Researcher: The target is an MmcQ/YjbR family DNA-binding protein from Bacteroidales.

Target sequence: MNIEEYRDYCVGLKGAEECFPFGGDTLVYKVLGKMFTYAGLEPRDGRFIANMKCDTEWSAELMERYSGITFGYHSDKKYWITVELESDVPDELIRRLISHSIDEVVKKMPKKAQRLYREM

Starting nanobody, numbered sequentially: EVQLVESGGGVVQPGGSLRLSCAASGSIGSILMSAWYRQAPGKQRELVALINFFGVIKSADSVKGRFTISRVNAKDTVYLQMNSLRPEDTALYYCYMTFLRDSDSIGYWGQGTLVTVSS

In silico complex, binder last:
Amino acid sequence: MNIEEYRDYCVGLKGAEECFPFGGDTLVYKVLGKMFTYAGLEPRDGRFIANMKCDTEWSAELMERYSGITFGYHSDKKYWITVELESDVPDELIRRLISHSIDEVVKKMPKKAQRLYREM
Amino acid sequence: EVQLVESGGGVVQPGGSLRLSCAASGSIGSILMSAWYRQAPGKQRELVALINFFGVIKSADSVKGRFTISRVNAKDTVYLQMNSLRPEDTALYYCYMTFLRDSDSIGYWGQGTLVTVSS
């Protein structure tokens, strides 16, 4: 998956809002005001990377199986992972991970917001 | 609560140099972006330079080649190296940082440090 395919997938997701809060070179996607993925528009060392939330047990498995998946940050126990686009990570898995990130973000919202998302 | 502490402002002659620094204390989560803004008397606050999470740097055209933004992530600190200073660079310089806390992007402003370039 290249950066344009990543962008096309993210912008098409239910409730997704695209924004560029950091000078136009960082893609940020939000659902109901919460970030669920972000990526750089410019390659770094020839690589594009995207960050997203992932279930702790699944992220541990993914990092063992794919060199293109690493720890995102020192945020909290609901971890952000880093996925290298155009890597050993299959396109369908990247799509599943982006959609999974929405689910991880929504489940931490108040019940009213969770219901709002489901009924969209 | 994140607090931004700026330093390095002062009075210099045209052609001089200053190095501004901004350190974040109490930071939680990842720094998404760090920036320097400035505001001269009677003017709107304008972006001087930023460095984003991915290391991409953007600078205002008026400072390109003279000012360099850099960061030290281990210290949650951003710098602005200001060279070949001109009287029109006189302004209050503000640090701005955005943090990812859980799924929220939260921005904080420093109180500003004054830079005066006078002949």
């Amino acid at each position: 998956m290249n950066i344009e395919e990543y962008r096309d997938y993210c912008v098409g997701l239910k409730g997704a809002e695209e924004c560029f809060p950091f000078g136009g070179d960082t893609l940020v996607y939000k659902v109901l005001g919460k970030m669920f993925t972000y990526a750089g528009l410019e390659p770094r060392d020839g690589r594009f990377i995207a960050n997203m939330k992932c279930d702790t047990e699944w992220s541990a498995e993914l990092m063992e199986r794919y060199s293109g998946i690493t720890f995102g940050y020192h945020s909290d126990k609901k971890y952000w992972i880093t996925v290298e686009l155009e890597s050993d990570v299959p396109d369908e898995l990247i799509r599943r991970l982006i959609s999974h990130s929405i689910d991880e973000v929504v489940k931490k919202m108040p019940k009213k917001a969770q219901r709002l998302y489901r009924e969209m | 609560e994140v607090q931004l502490v700026e330093s390095g402002g002062g009075v210099v002659q045209p052609g001089g140099s200053l190095r501004l620094s901004c350190a974040a204390s109490g930071s939680i989560g990842s720094i998404l972006m760090s920036a320097w803004y400035r505001q001269a008397p009677g003017k709107q606050r304008e972006l001087v330079a930023l460095i984003n999470f991915f290391g991409v740097i953007k600078s205002a055209d008026s400072v390109k080649g003279r000012f360099t933004i850099s960061r030290v992530n281990a210290k949650d600190t951003v710098y602005l190296q200001m060279n070949s200073l001109r009287p029109e660079d006189t302004a209050l310089y503000y640090c701005y940082m955005t943090f990812l806390r859980d799924s929220d992007s939260i921005g904080y402003w420093g109180q500003g440090t004054l830079v005066t370039v006078s002949s």

Modeller: All structures and binding effects here are computed predictions, not experimental measurements.

Researcher: What happens when the binder's leucine 50 goes to asparagine and serine 105 to asparagine?

Modeller: The pair is predicted to weaken binding greatly. Leu50 in CDR2 grazes the target's Phe22 and Gly23, and Ser105 in CDR3 grazes its Phe22 and Met35. Polar amides may suit this greasy patch poorly, but the variant has no reliable pose, and neither swap can be blamed alone. The starting design remains the reference.

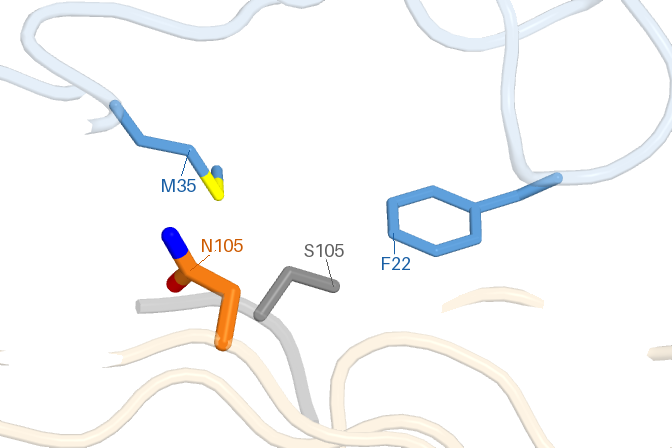
Serine 105 to asparagine, overlaid on the earlier pose near target Phe22 and Met35, with the old side chain gray, the new orange and the target blue. In every panel, a dashed line is a polar contact in that particular model; the text follows the consensus of the predictions, so the two can differ.

Researcher: And phenylalanine 54 to asparagine, in CDR2?

Modeller: That is predicted to be beneficial, and becomes the reference. Phe54 lies against the target's Thr26, Tyr38, Ala39, Gly40 and Ile49. Asn54 gives up that packing but keeps a backbone hydrogen bond to target Arg44. The binder's Phe53 moves onto Thr26, Ala39 and Gly40, suggesting that either ring can fill this site.

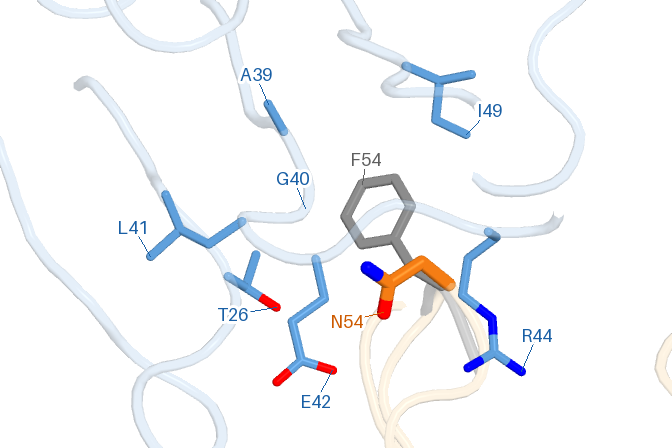
Phenylalanine 54 to asparagine, near target Thr26, Ala39, Gly40, Arg44 and Ile49.

Researcher: What about asparagine 54 to lysine?

Modeller: It is predicted to be very harmful, so Asn54 stays. Lysine keeps the backbone bond, adds hydrogen bonds to the backbone of target Glu42 and Arg47, and rests against Arg44 and Ile49. Those gains don't explain the result, though a positive charge beside two arginines may be costly.

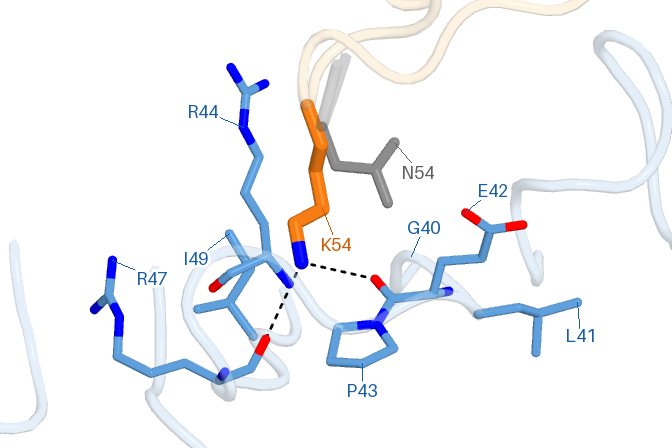
Asparagine 54 to lysine, near target Glu42, Arg44, Arg47 and Ile49.

Researcher: Leucine 32 to valine with serine 103 to leucine?

Modeller: Binding is predicted to weaken sharply, and both are dropped. In the reference, CDR1's Leu32 nestles against the target's Phe22, Met35 and Tyr38. CDR3's Ser103 touches target Lys34 and Val105, pairs backbones with Met35 and hydrogen-bonds to Lys53. No dependable pose emerges for the variant; valine may be too short, or leucine too bulky and nonpolar for the serine's place.

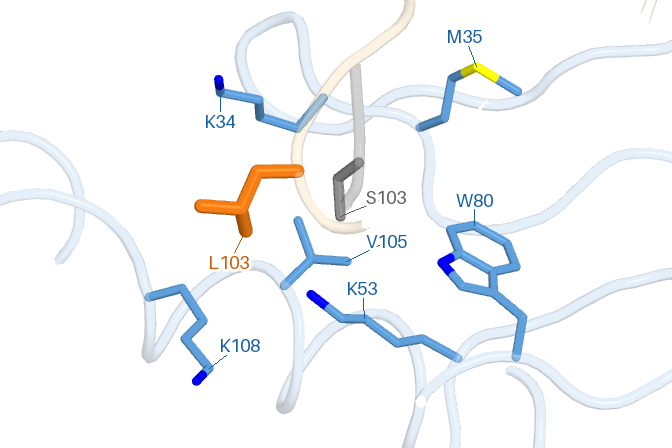
Serine 103 to leucine, overlaid on the earlier pose near target Lys34, Met35, Lys53 and Val105.

Researcher: How about isoleucine 28 to tryptophan and glycine 55 to alanine?

Modeller: Together they are predicted to be helpful, giving a new reference. In CDR1, Ile28 has no stable contact, while Trp28 brushes target Tyr73. In CDR2, Ala55 loses glycine's faint contact with target Arg44. The binder's Leu50 and Asn54 settle onto target Gly23 and Gly40, respectively, so the benefit may be indirect.

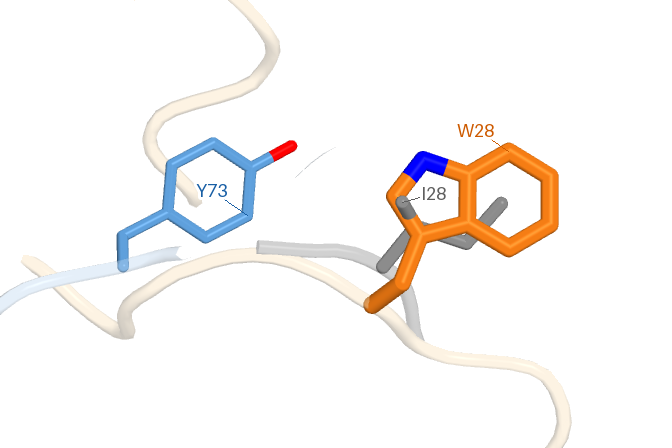
Isoleucine 28 to tryptophan, near target Tyr73.

Researcher: What does serine 105 to glutamate do?

Modeller: It is predicted to be deleterious and is not kept. Where serine only skims the target's Phe22 and Met35, glutamate forms a salt bridge with its Lys30. But binder Leu32 loses Met35, Leu50 loses Gly23, and Ser103 trades its bond to Lys53 for one to Met35's backbone. The new charge pair apparently fails to repay the disturbed packing.

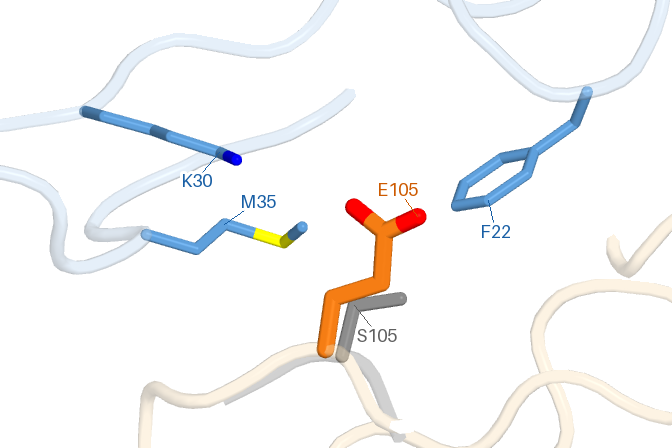
Serine 105 to glutamate, near target Phe22, Lys30 and Met35.

Researcher: Suppose leucine 32 goes to glutamine, asparagine 52 to lysine, phenylalanine 53 to tryptophan and aspartate 102 to asparagine.

Modeller: That is predicted to be strongly deleterious, and the reference holds. The swaps put at risk Leu32's hydrophobic contacts, Asn52's hydrogen bond to target Thr26, Phe53's snug fit and Asp102's salt bridge with target Lys53. With no trustworthy pose, the cause stays open.

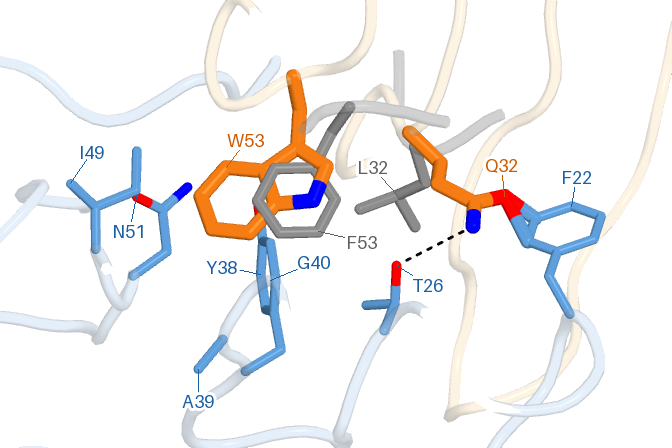
Phenylalanine 53 to tryptophan and leucine 32 to glutamine, near target Phe22, Thr26 and Tyr38.

Researcher: And aspartate 102 to leucine alone?

Modeller: A large weakening of binding is predicted, so aspartate stays. This CDR3 position keeps its backbone hydrogen bond to target Trp80 but loses the salt bridge with Lys53, and binder Leu50 slips off target Gly23. This lysine-rich part of the target probably favors a negative partner.

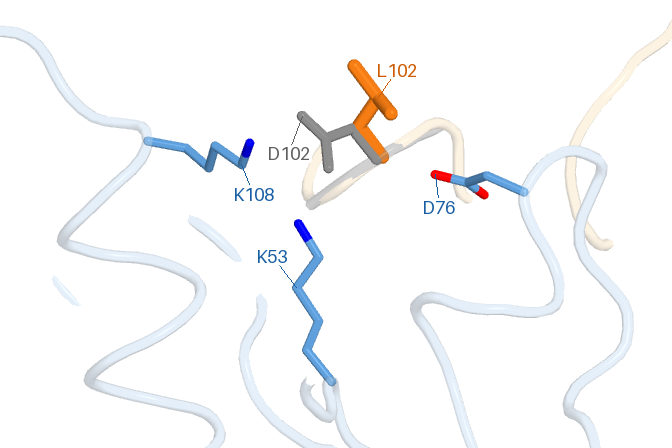
Aspartate 102 to leucine, near target Lys53, Asp76 and Lys108.

Researcher: Take asparagine 54 to histidine, arginine 101 to isoleucine, aspartate 102 to valine and serine 105 to leucine.

Modeller: The set is predicted to be harmful and is discarded. His54 lies against target Arg44, Phe48 and Ile49, without asparagine's Gly40 contact or its hydrogen bond to Glu42's backbone. Position 101 makes no lasting contact either way. Leu105 gains packing on target Pro21, Phe22 and Met35, but binder Leu32 loses Met35. Val102 forfeits the salt bridge, a plausible contributor given the leucine result.

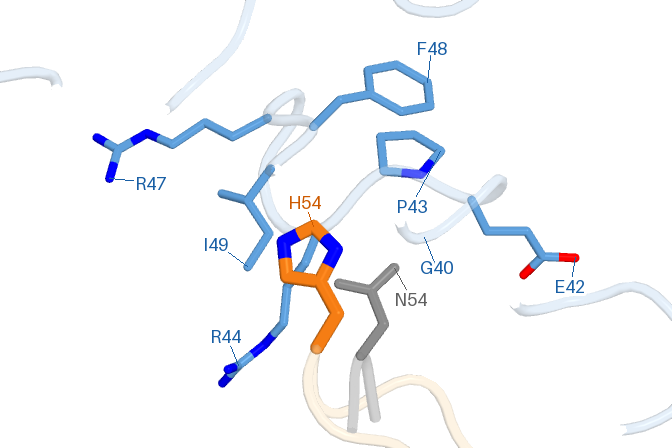
Asparagine 54 to histidine, near target Gly40, Glu42, Arg44, Phe48 and Ile49.

Researcher: What of asparagine 52 to isoleucine with valine 56 to arginine, both in CDR2?

Modeller: They are predicted to weaken binding markedly, and neither is kept. Ile52 touches target Phe22 but cannot hydrogen-bond to Thr26. Arg56 replaces valine's packing on target Asp25 and Glu42 with a salt bridge to Glu42. Binder Phe53 and Asn54 both leave target Gly40, so the loop may sit less well.

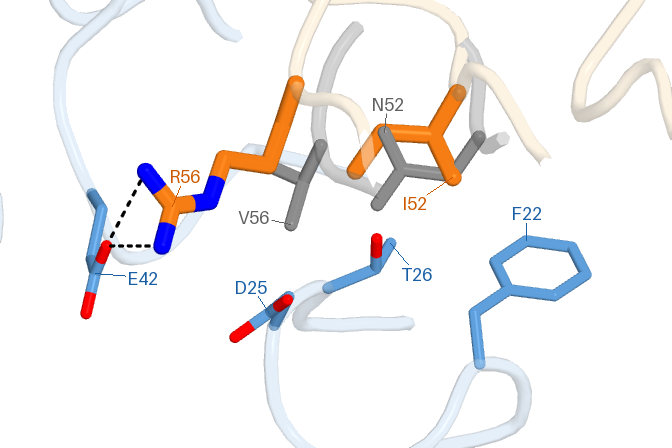
Valine 56 to arginine and asparagine 52 to isoleucine, near target Phe22, Asp25, Thr26 and Glu42.

Researcher: Consider asparagine 54 to phenylalanine, valine 56 to glycine, threonine 98 to asparagine and aspartate 104 to tryptophan.

Modeller: This variant is predicted to strengthen binding and takes over as the reference. Phe54 reclaims its original site, with Phe53 yielding the target's Thr26, Ala39 and Gly40. Gly56 only skims target Asp25, perhaps making room, since binder Asn52 gains hydrogen bonds to Asp25 and Phe22's backbone. In CDR3, Asn98 touches Phe22 as threonine does, and Trp104 exchanges a salt bridge with target Lys34 for packing across Gly33 and Lys34. No swap gets sole credit, and the best residue at 54 may depend on its neighbors.

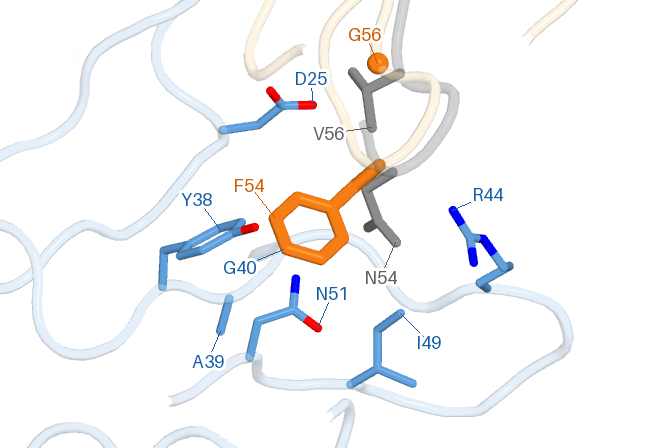
Asparagine 54 to phenylalanine and valine 56 to glycine, near target Asp25, Tyr38, Ala39, Gly40 and Ile49.

Researcher: And leucine 32 to histidine?

Modeller: By itself it is predicted to be severely harmful, so leucine stays. No credible pose remains. A flat, polar ring probably cannot replace leucine among the target's Phe22, Met35 and Tyr38, consistent with the variants carrying valine or glutamine there.

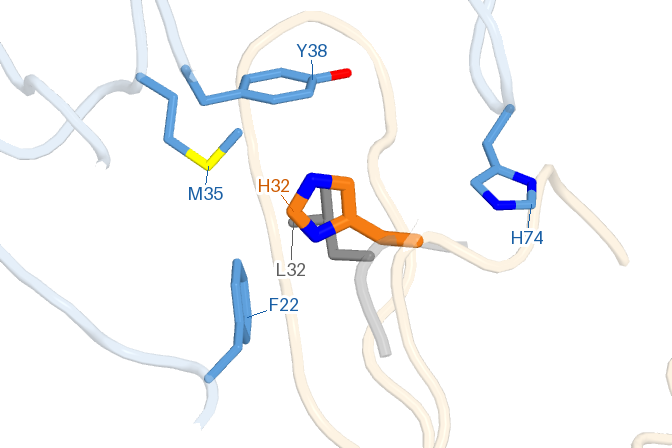
Leucine 32 to histidine, near target Phe22, Met35 and Tyr38.

Researcher: How do asparagine 52 to valine, phenylalanine 53 to tyrosine, glycine 56 to glutamine and asparagine 98 to aspartate fare?

Modeller: They are predicted to be highly deleterious, leaving the reference unchanged. Val52 touches the target's Phe22 and Thr26 but loses asparagine's hydrogen bonds. Tyr53 shifts from target Tyr38 and Asn51 toward Tyr73 and Arg44. Gln56 makes only glancing contacts, and Asp98 places a charge against Phe22. The lost hydrogen bonds are one suspect, echoing isoleucine at 52.

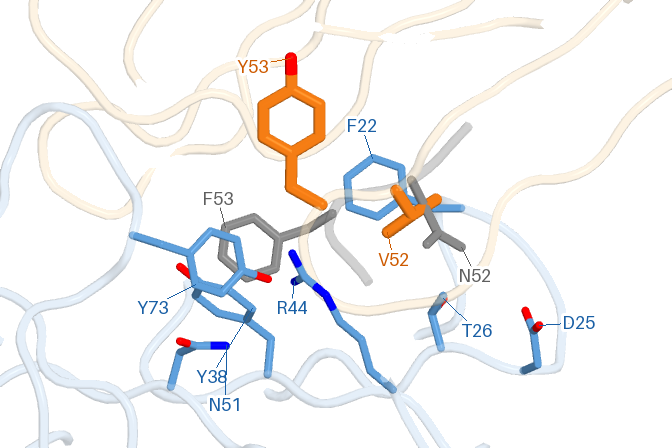
Phenylalanine 53 to tyrosine and asparagine 52 to valine, near target Phe22, Thr26, Tyr38, Arg44 and Tyr73.

Researcher: What about leucine 32 to glutamine, phenylalanine 53 to tryptophan, phenylalanine 54 to tyrosine and aspartate 102 to glutamate?

Modeller: Predicted binding is much weaker, and none is carried forward. No convincing pose forms. The larger rings may crowd the surface around target Tyr38, and glutamate may overshoot target Lys34, Asp102's partner in this reference. Losing Leu32 could also be enough.

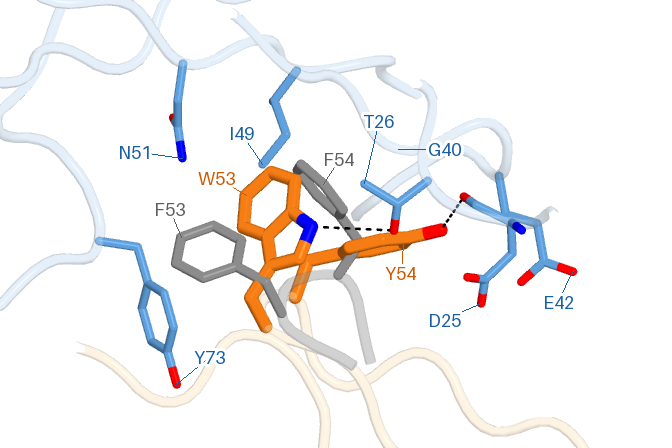
Phenylalanine 54 to tyrosine and phenylalanine 53 to tryptophan, near target Thr26, Gly40, Ile49 and Asn51.

Researcher: Alanine 55 to valine?

Modeller: That small swap is predicted to be very harmful, so alanine stays. Alanine just brushes target Arg44, whereas valine presses against Asp25. Binder Ser30 gains contacts with target His74 and Ser75, but Leu50 leaves Phe22 and Gly23, and Asn52 loses its bond to Phe22's backbone. The branched side chain seems to displace CDR2.

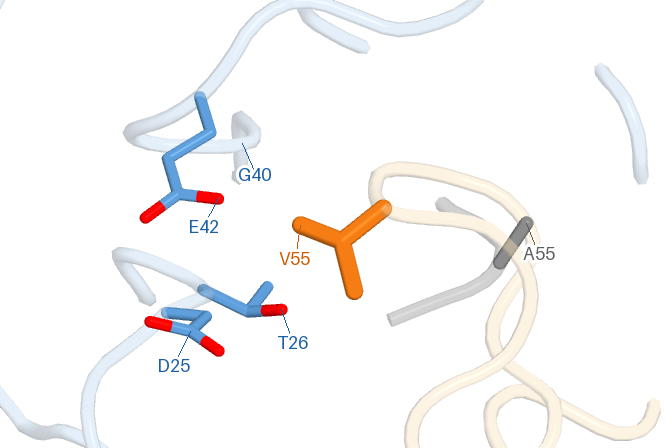
Alanine 55 to valine, near target Asp25, Thr26, Gly40 and Glu42.

Researcher: And tryptophan 28 to glycine?

Modeller: It is predicted to be neutral, and the reference stands. Trp28 now rests on the target's Asp76, while glycine merely grazes that residue and Lys77. The ring apparently adds little here.

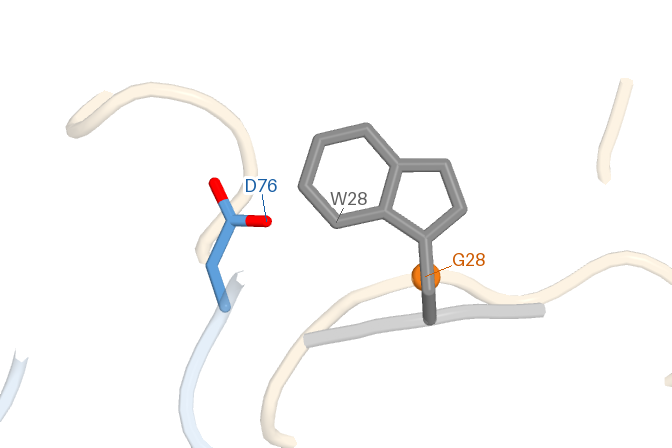
Tryptophan 28 to glycine, near target Asp76.

Researcher: Which design comes out best, and what does this target want?

Modeller: The current reference, predicted to bind far better than the start, with a confidently modelled interface. It carries Trp28, Ala55, Gly56, Asn98 and Trp104, with Phe54 restored.

Final sequence: EVQLVESGGGVVQPGGSLRLSCAASGSWGSILMSAWYRQAPGKQRELVALINFFAGIKSADSVKGRFTISRVNAKDTVYLQMNSLRPEDTALYYCYMNFLRDSWSIGYWGQGTLVTVSS

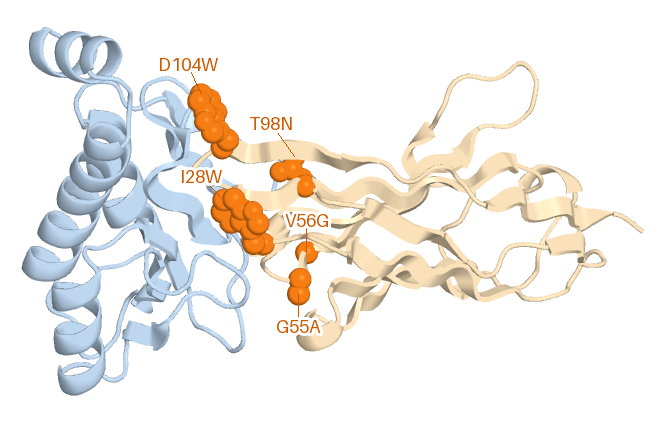
The final complex, with the target pale blue, the binder pale orange and side chains that differ from the start as orange spheres.

Modeller: The predictions favor hydrophobic cover for the target's Phe22, Met35 and Tyr38, centered on binder Leu32, with Met33, Leu50 and Leu100 alongside, though Met33 and Leu100 are never varied. They favor a phenylalanine, from 53 or 54, over target Thr26, Ala39 and Gly40, with hydrogen-bonding Asn52 and small residues at 55 and 56. In CDR3, they favor Asp102 facing the target's lysines and Ser103 pairing with Met35's backbone; Trp104 fits over Lys34, though its own contribution is unknown. Position 28 looks tolerant.

The clearest things to avoid are histidine at 32, lysine at 54, valine at 55, leucine at 102 and glutamate at 105. Added contacts, even salt bridges, bring no predicted gain in the variants that pull the binder's leucines off the patch around target Phe22.